Interviewer: The target is a bacterial polymerase nucleotidyl transferase domain-containing protein: MDIEQFLHEKRDDIRAVAAKHGAYNIRIFGSVVRGEAGPDSDIDFLVDAGPTTSSWFPAGLILDLEKILGRRVEIVTEKALNPYIREHVLAEVKPL

The starting nanobody, numbered sequentially along its chain, is: EVQLVESGGGLVQAGGSLRLSCVASGIDLSDSDLAWYRQPPGNERDWVATIFSKYTVYADSVKGRFTVSRDNAKNTLYLQMNSLEPEDTATYYCWDYSHKIWGQGTLVTVSS

Designer: All structures and binding changes here are computed, not measured.

Interviewer: The first mutant is K100R, in CDR3, where the binder's Lys100 only grazes target Tyr24. Do you estimate that it improves, impairs or maintains binding?

Designer: It likely impairs it. The mutant has no reliable modelled pose, so the cause is unclear. The starting design remains the incumbent, our best so far.

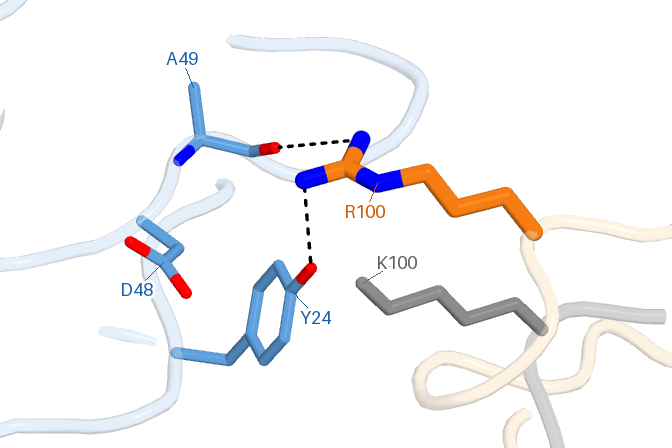
K100R near target Tyr24, Asp48 and Ala49, with the old side chain gray, the new one orange and target residues blue. Dashes in these pictures mark polar contacts in a single prediction; the text follows the consensus of the predictions, so the two can differ.

Interviewer: In CDR2, Tyr55 rests against Asp12 in a target helix. If the incumbent acquires Y55K, which way does binding move?

Designer: Upward, most likely, so we keep it. Lys55 still touches Asp12 and adds a salt bridge to target Asp13; a positive charge plausibly suits this acidic patch. Binder Val57 also reaches target Lys20, although binder Lys63 now lies near that like charge.

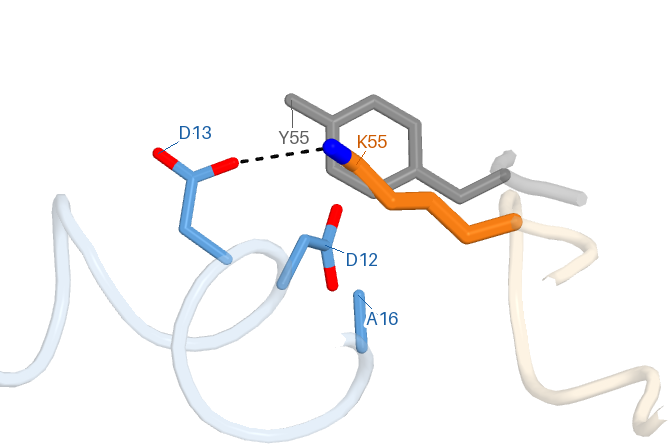
Y55K with target Asp12, Asp13 and Ala16.

Interviewer: Trp95 in CDR3 lies against Pro51 in a target loop. Can you tell me how binding shifts, if at all, with W95I?

Designer: It is predicted to fall sharply, and no dependable pose emerges. Aromatic faces stack well on proline, and the smaller, branched isoleucine probably cannot replace that surface. Trp95 stays.

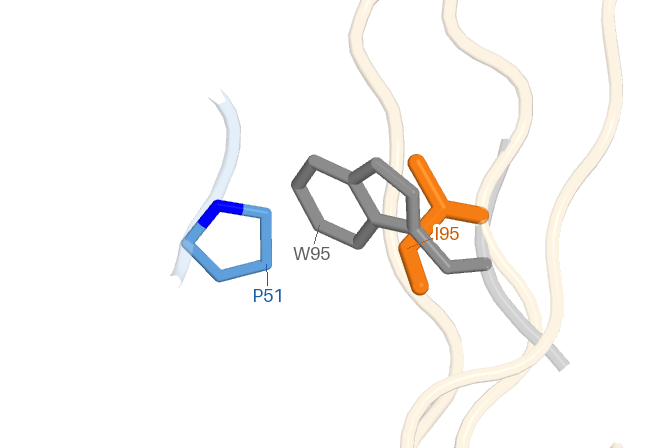
W95I with target Pro51.

Interviewer: Lys54 in CDR2 just brushes target Asp12. Does K54N make this a weaker binder?

Designer: No, a stronger one in the prediction, and it becomes the incumbent. Asn54 has no consistent target contact, but Asp33 in CDR1 gains a salt bridge to target Arg15. The benefit may be indirect, perhaps through how the loops settle.

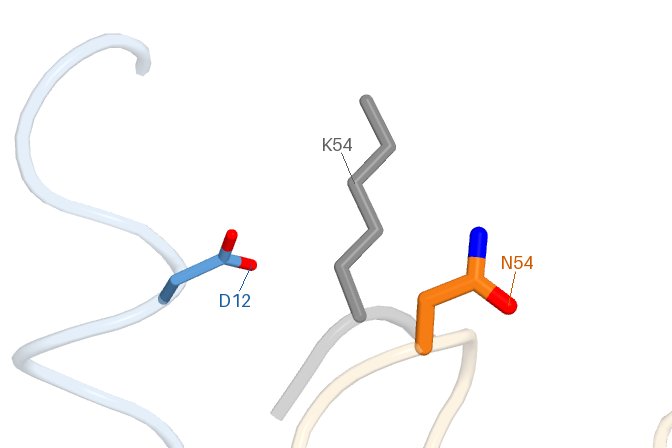
K54N with target Asp12.

Interviewer: Tyr97 in CDR3 sits against Tyr24 in a target loop. Predict the direction in which Y97V shifts affinity.

Designer: Neither direction; affinity is likely about unchanged, so Tyr97 stays. Valine still meets Tyr24, which gains a hydrogen bond from binder Thr50 and a contact from Trp95. Binder Phe52 trades target Ala16 for Ala19. These adjustments may offset the lost ring.

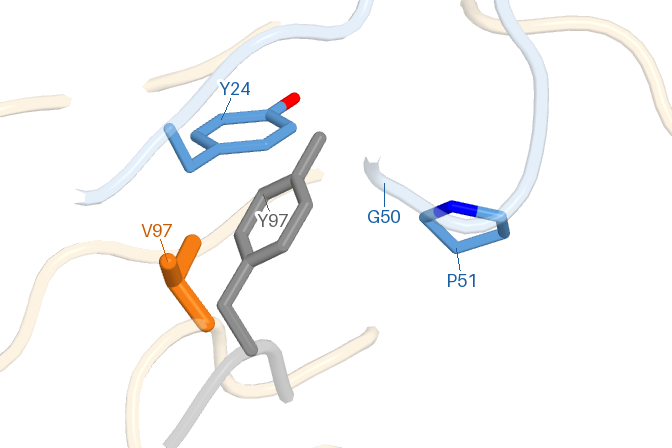
Y97V with target Tyr24, Gly50 and Pro51.

Interviewer: Binder Asp33 pairs with target Arg15, which Ser53 in CDR2 hardly touches. Is D33E with S53Q a gain, a loss or neutral?

Designer: A predicted loss, so neither is kept. Glu33 lacks the salt bridge and only skims target Tyr24, while Gln53 remains marginal to Arg15. The missing bridge may be the cause, but I cannot separate the two substitutions.

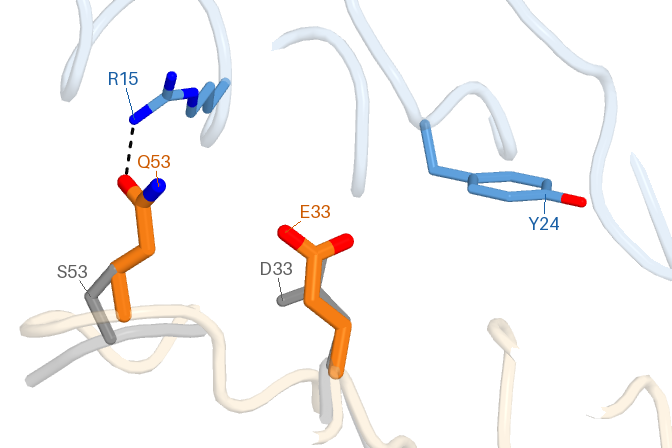
D33E and S53Q with target Arg15 and Tyr24.

Interviewer: Val57 in CDR2 nestles against target Ala16 and Lys20. What is your estimate for binding with V57L?

Designer: Likely much impaired, with no trustworthy pose. Alanine lets a partner come close to the helix, so the longer leucine may not fit. Val57 stays.

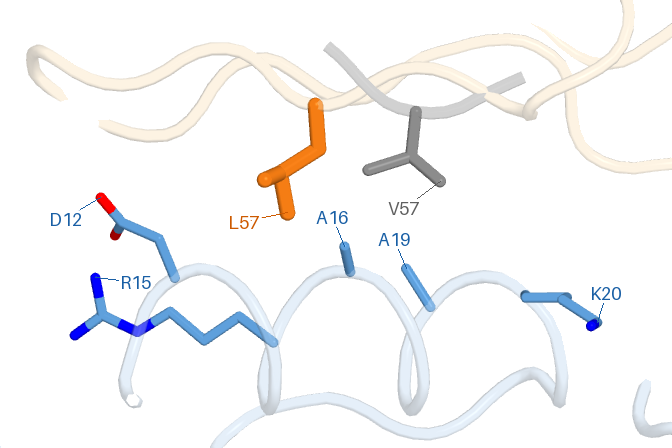
V57L with target Asp12, Arg15, Ala16, Ala19 and Lys20.

Interviewer: Binder Asp33 bridges to target Arg15, and binder Tyr97 contacts target Tyr24. Suppose the incumbent acquires D33E and Y97F. Where does binding go?

Designer: Most likely up, and both carry forward. Glu33 holds the salt bridge this time, and Phe97 keeps the Tyr24 contact. The longer acid or the less polar ring could help, but neither is tested alone. Glutamate is evidently tolerable at 33 in this setting.

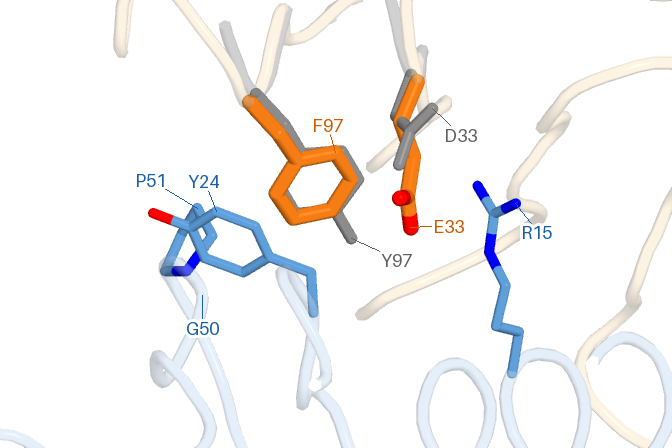
Y97F and D33E with target Arg15, Tyr24, Gly50 and Pro51.

Interviewer: Phe52 in CDR2 covers target Arg15 and Ala16. How does binding shift, if at all, with F52K?

Designer: The predicted shift is steeply downward, without a reliable pose. Lysine removes a broad nonpolar surface and would put a positive charge near Arg15; either could hurt. Phe52 stays.

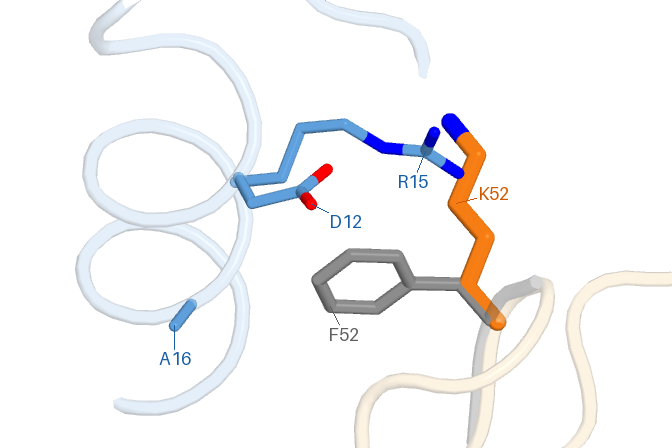
F52K laid onto the earlier design's pose, with target Asp12, Arg15 and Ala16.

Interviewer: Back to the binder's Lys100, at the fringe of target Tyr24. Does K100Y weaken binding?

Designer: Yes, it is predicted to be far weaker, so lysine stays. Tyr100 both touches Tyr24 and hydrogen-bonds to it, so the contacts do not explain the drop. Extra contacts need not make a better design.

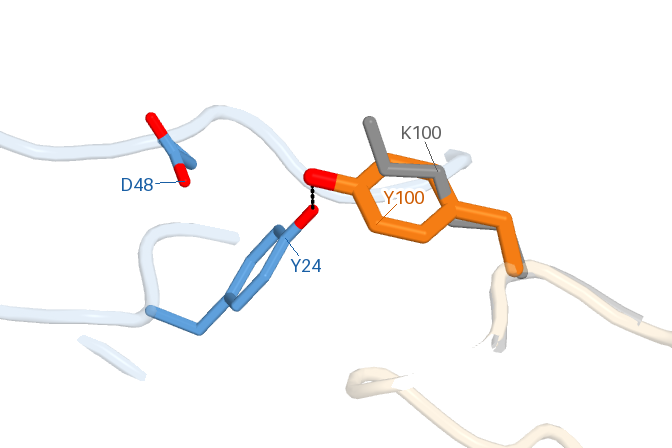
K100Y with target Tyr24 and Asp48.

Interviewer: In the current incumbent, Lys55 touches target Asp12 but shows no bridge to Asp13. Which way do you predict K55R moves affinity?

Designer: Upward; affinity likely rises, giving a new incumbent. Arg55 keeps the Asp12 contact and forms a salt bridge with Asp13. Its longer reach and broad charged tip may suit the two acids better.

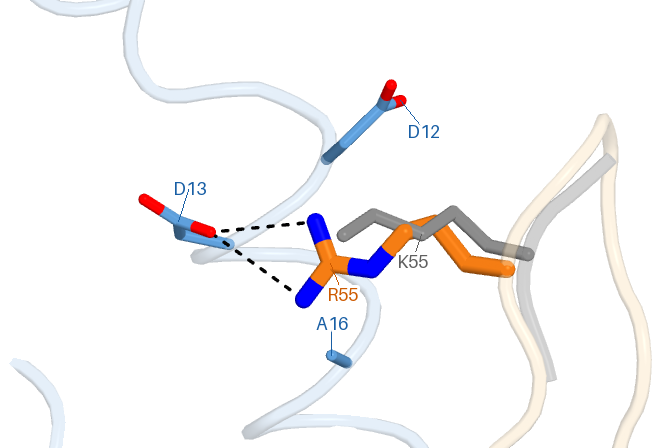
K55R with target Asp12, Asp13 and Ala16.

Interviewer: Binder Ser53 grazes target Arg15, and binder Phe97 leans on target Tyr24. Label S53A with F97Y as gain, loss or neutral.

Designer: Loss, by prediction, and both are set aside. Ala53 and Tyr97 make much the same contacts as their predecessors, offering no explanation. The result fits a preference for phenylalanine over tyrosine at 97, but losing the serine hydroxyl could equally be responsible.

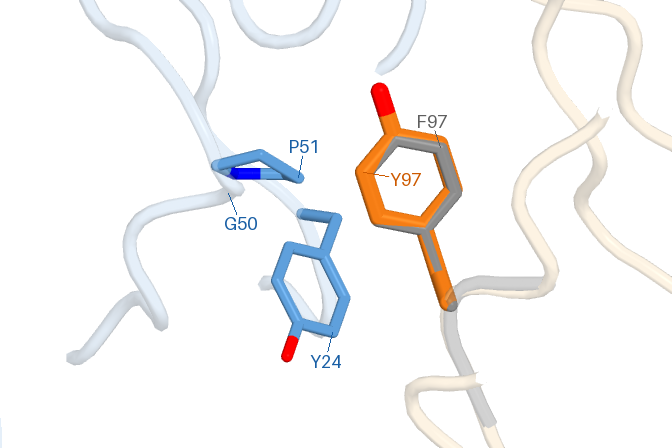
F97Y with target Tyr24, Gly50 and Pro51.

Interviewer: Binder Arg55 contacts target Asp12 and pairs with Asp13. Would you estimate that R55I improves, impairs or maintains binding?

Designer: It likely maintains it, and the incumbent stands. Ile55 keeps the Asp12 contact without any salt bridge. That tempers the charge explanation: how the side chain fits here may matter as much.

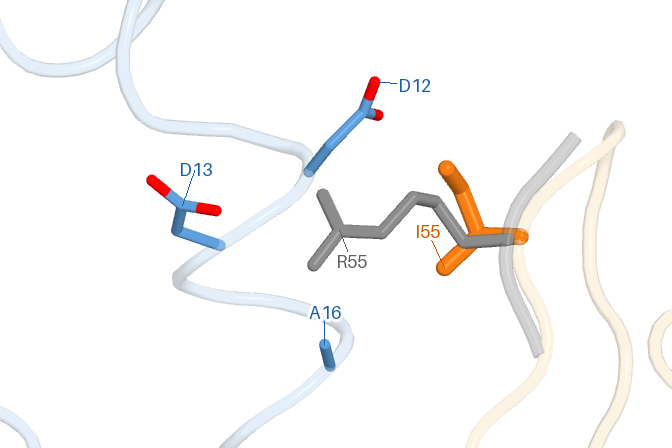
R55I with target Asp12, Asp13 and Ala16.

Interviewer: Binder Phe52 still lies across target Arg15 and Ala16. If the incumbent takes on F52R, which way does binding move?

Designer: Far downward, most likely, and the pose becomes uncertain. As with lysine, I suspect a positive side chain is a poor replacement for a nonpolar ring beside Arg15. We keep Phe52.

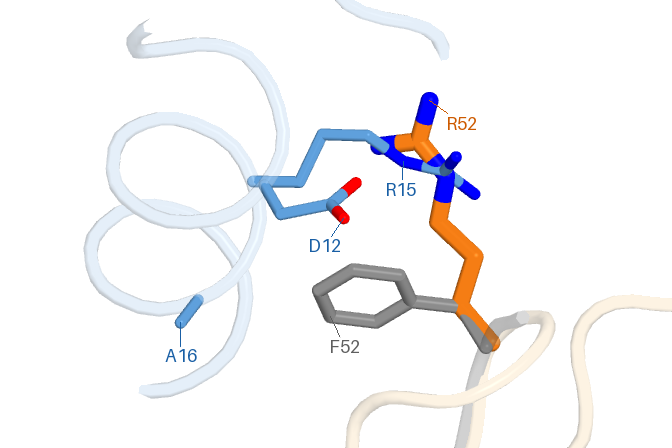
F52R laid onto the earlier design's pose, with target Asp12, Arg15 and Ala16.

Interviewer: R55Y restores the starting residue where binder Arg55 engages target Asp12 and Asp13. Can you say how binding shifts, if at all?

Designer: It drops a long way in the prediction, so Arg55 stays. Tyr55 lies against target Arg15 instead. Binder Glu33 loses its bridge to Arg15, Thr50 loses target Ala19, and Phe52 loses target Ala16. Since uncharged isoleucine is tolerated, the bulky ring probably unsettles the fit along the helix.

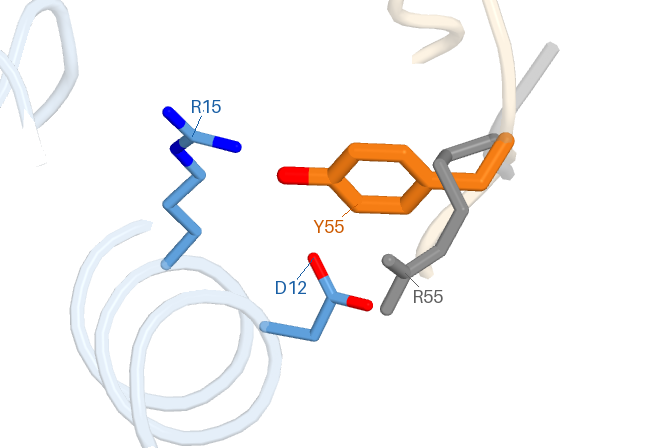
R55Y with the old binder laid onto the new pose, showing target Asp12 and Arg15.

Interviewer: Binder Ser53 makes only glancing contact with target Arg15. Does S53N make the binder weaker?

Designer: No, predicted binding is about unchanged, and Ser53 stays. Asn53 gains a hydrogen bond to target Asp12, but an exposed bond may merely replace one with water.

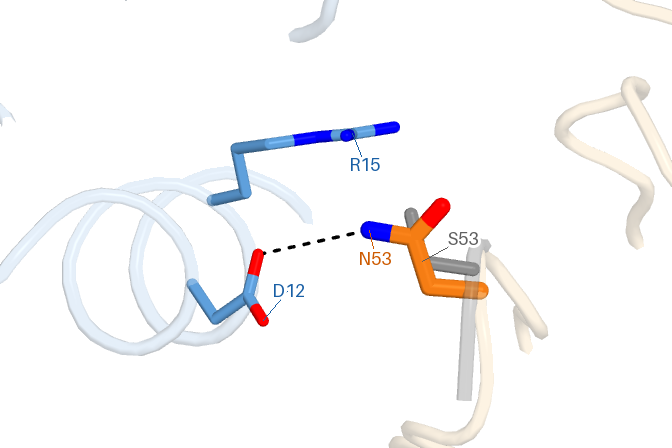
S53N with target Asp12 and Arg15.

Interviewer: Which design comes out best overall?

Designer: The one carrying D33E, K54N, Y55R and Y97F. Its modelled interface is confident, and it is predicted to bind far better than the start: EVQLVESGGGLVQAGGSLRLSCVASGIDLSDSELAWYRQPPGNERDWVATIFSNRTVYADSVKGRFTVSRDNAKNTLYLQMNSLEPEDTATYYCWDFSHKIWGQGTLVTVSS

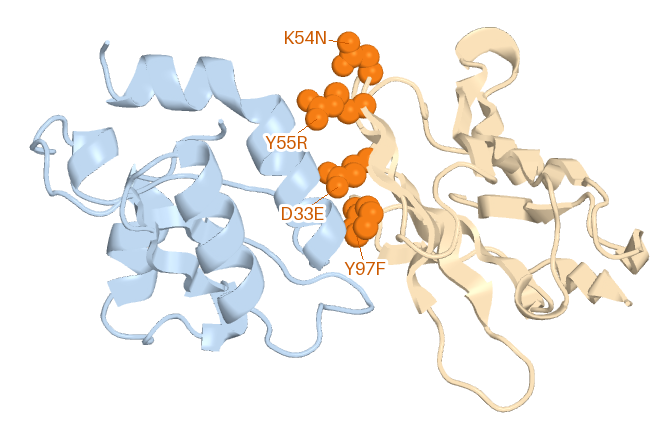
The final complex, with the target pale blue, the binder pale orange and side chains differing from the start as orange spheres.

Interviewer: What does this target want from a binder?

Designer: The predictions favor a close, largely nonpolar fit on its helix, with complementary charges alongside. Binder Phe52 covers Arg15 and Ala16, while compact Val57, with Trp47 and Thr50, fills out the Ala16, Ala19 and Lys20 surface. An acid at binder position 33 pairs with Arg15. At 55, arginine suits Asp12 and Asp13, though isoleucine does about as well. At 54, asparagine is favored over lysine, apparently indirectly.

On the target's loops, they favor aromatic faces: binder Trp95 and framework residues Tyr37 and Trp102 gather around Pro51, with Tyr37 also reaching Thr52. Binder Phe97 meets Tyr24, although valine's match with tyrosine suggests that a ring is optional there.

In the binder, the predictions argue against a positive charge at 52, leucine at 57, isoleucine at 95, tyrosine at 55, and arginine or tyrosine in place of Lys100. They also caution against trusting a new hydrogen bond by itself, since those at 53 and 100 bring no predicted gain.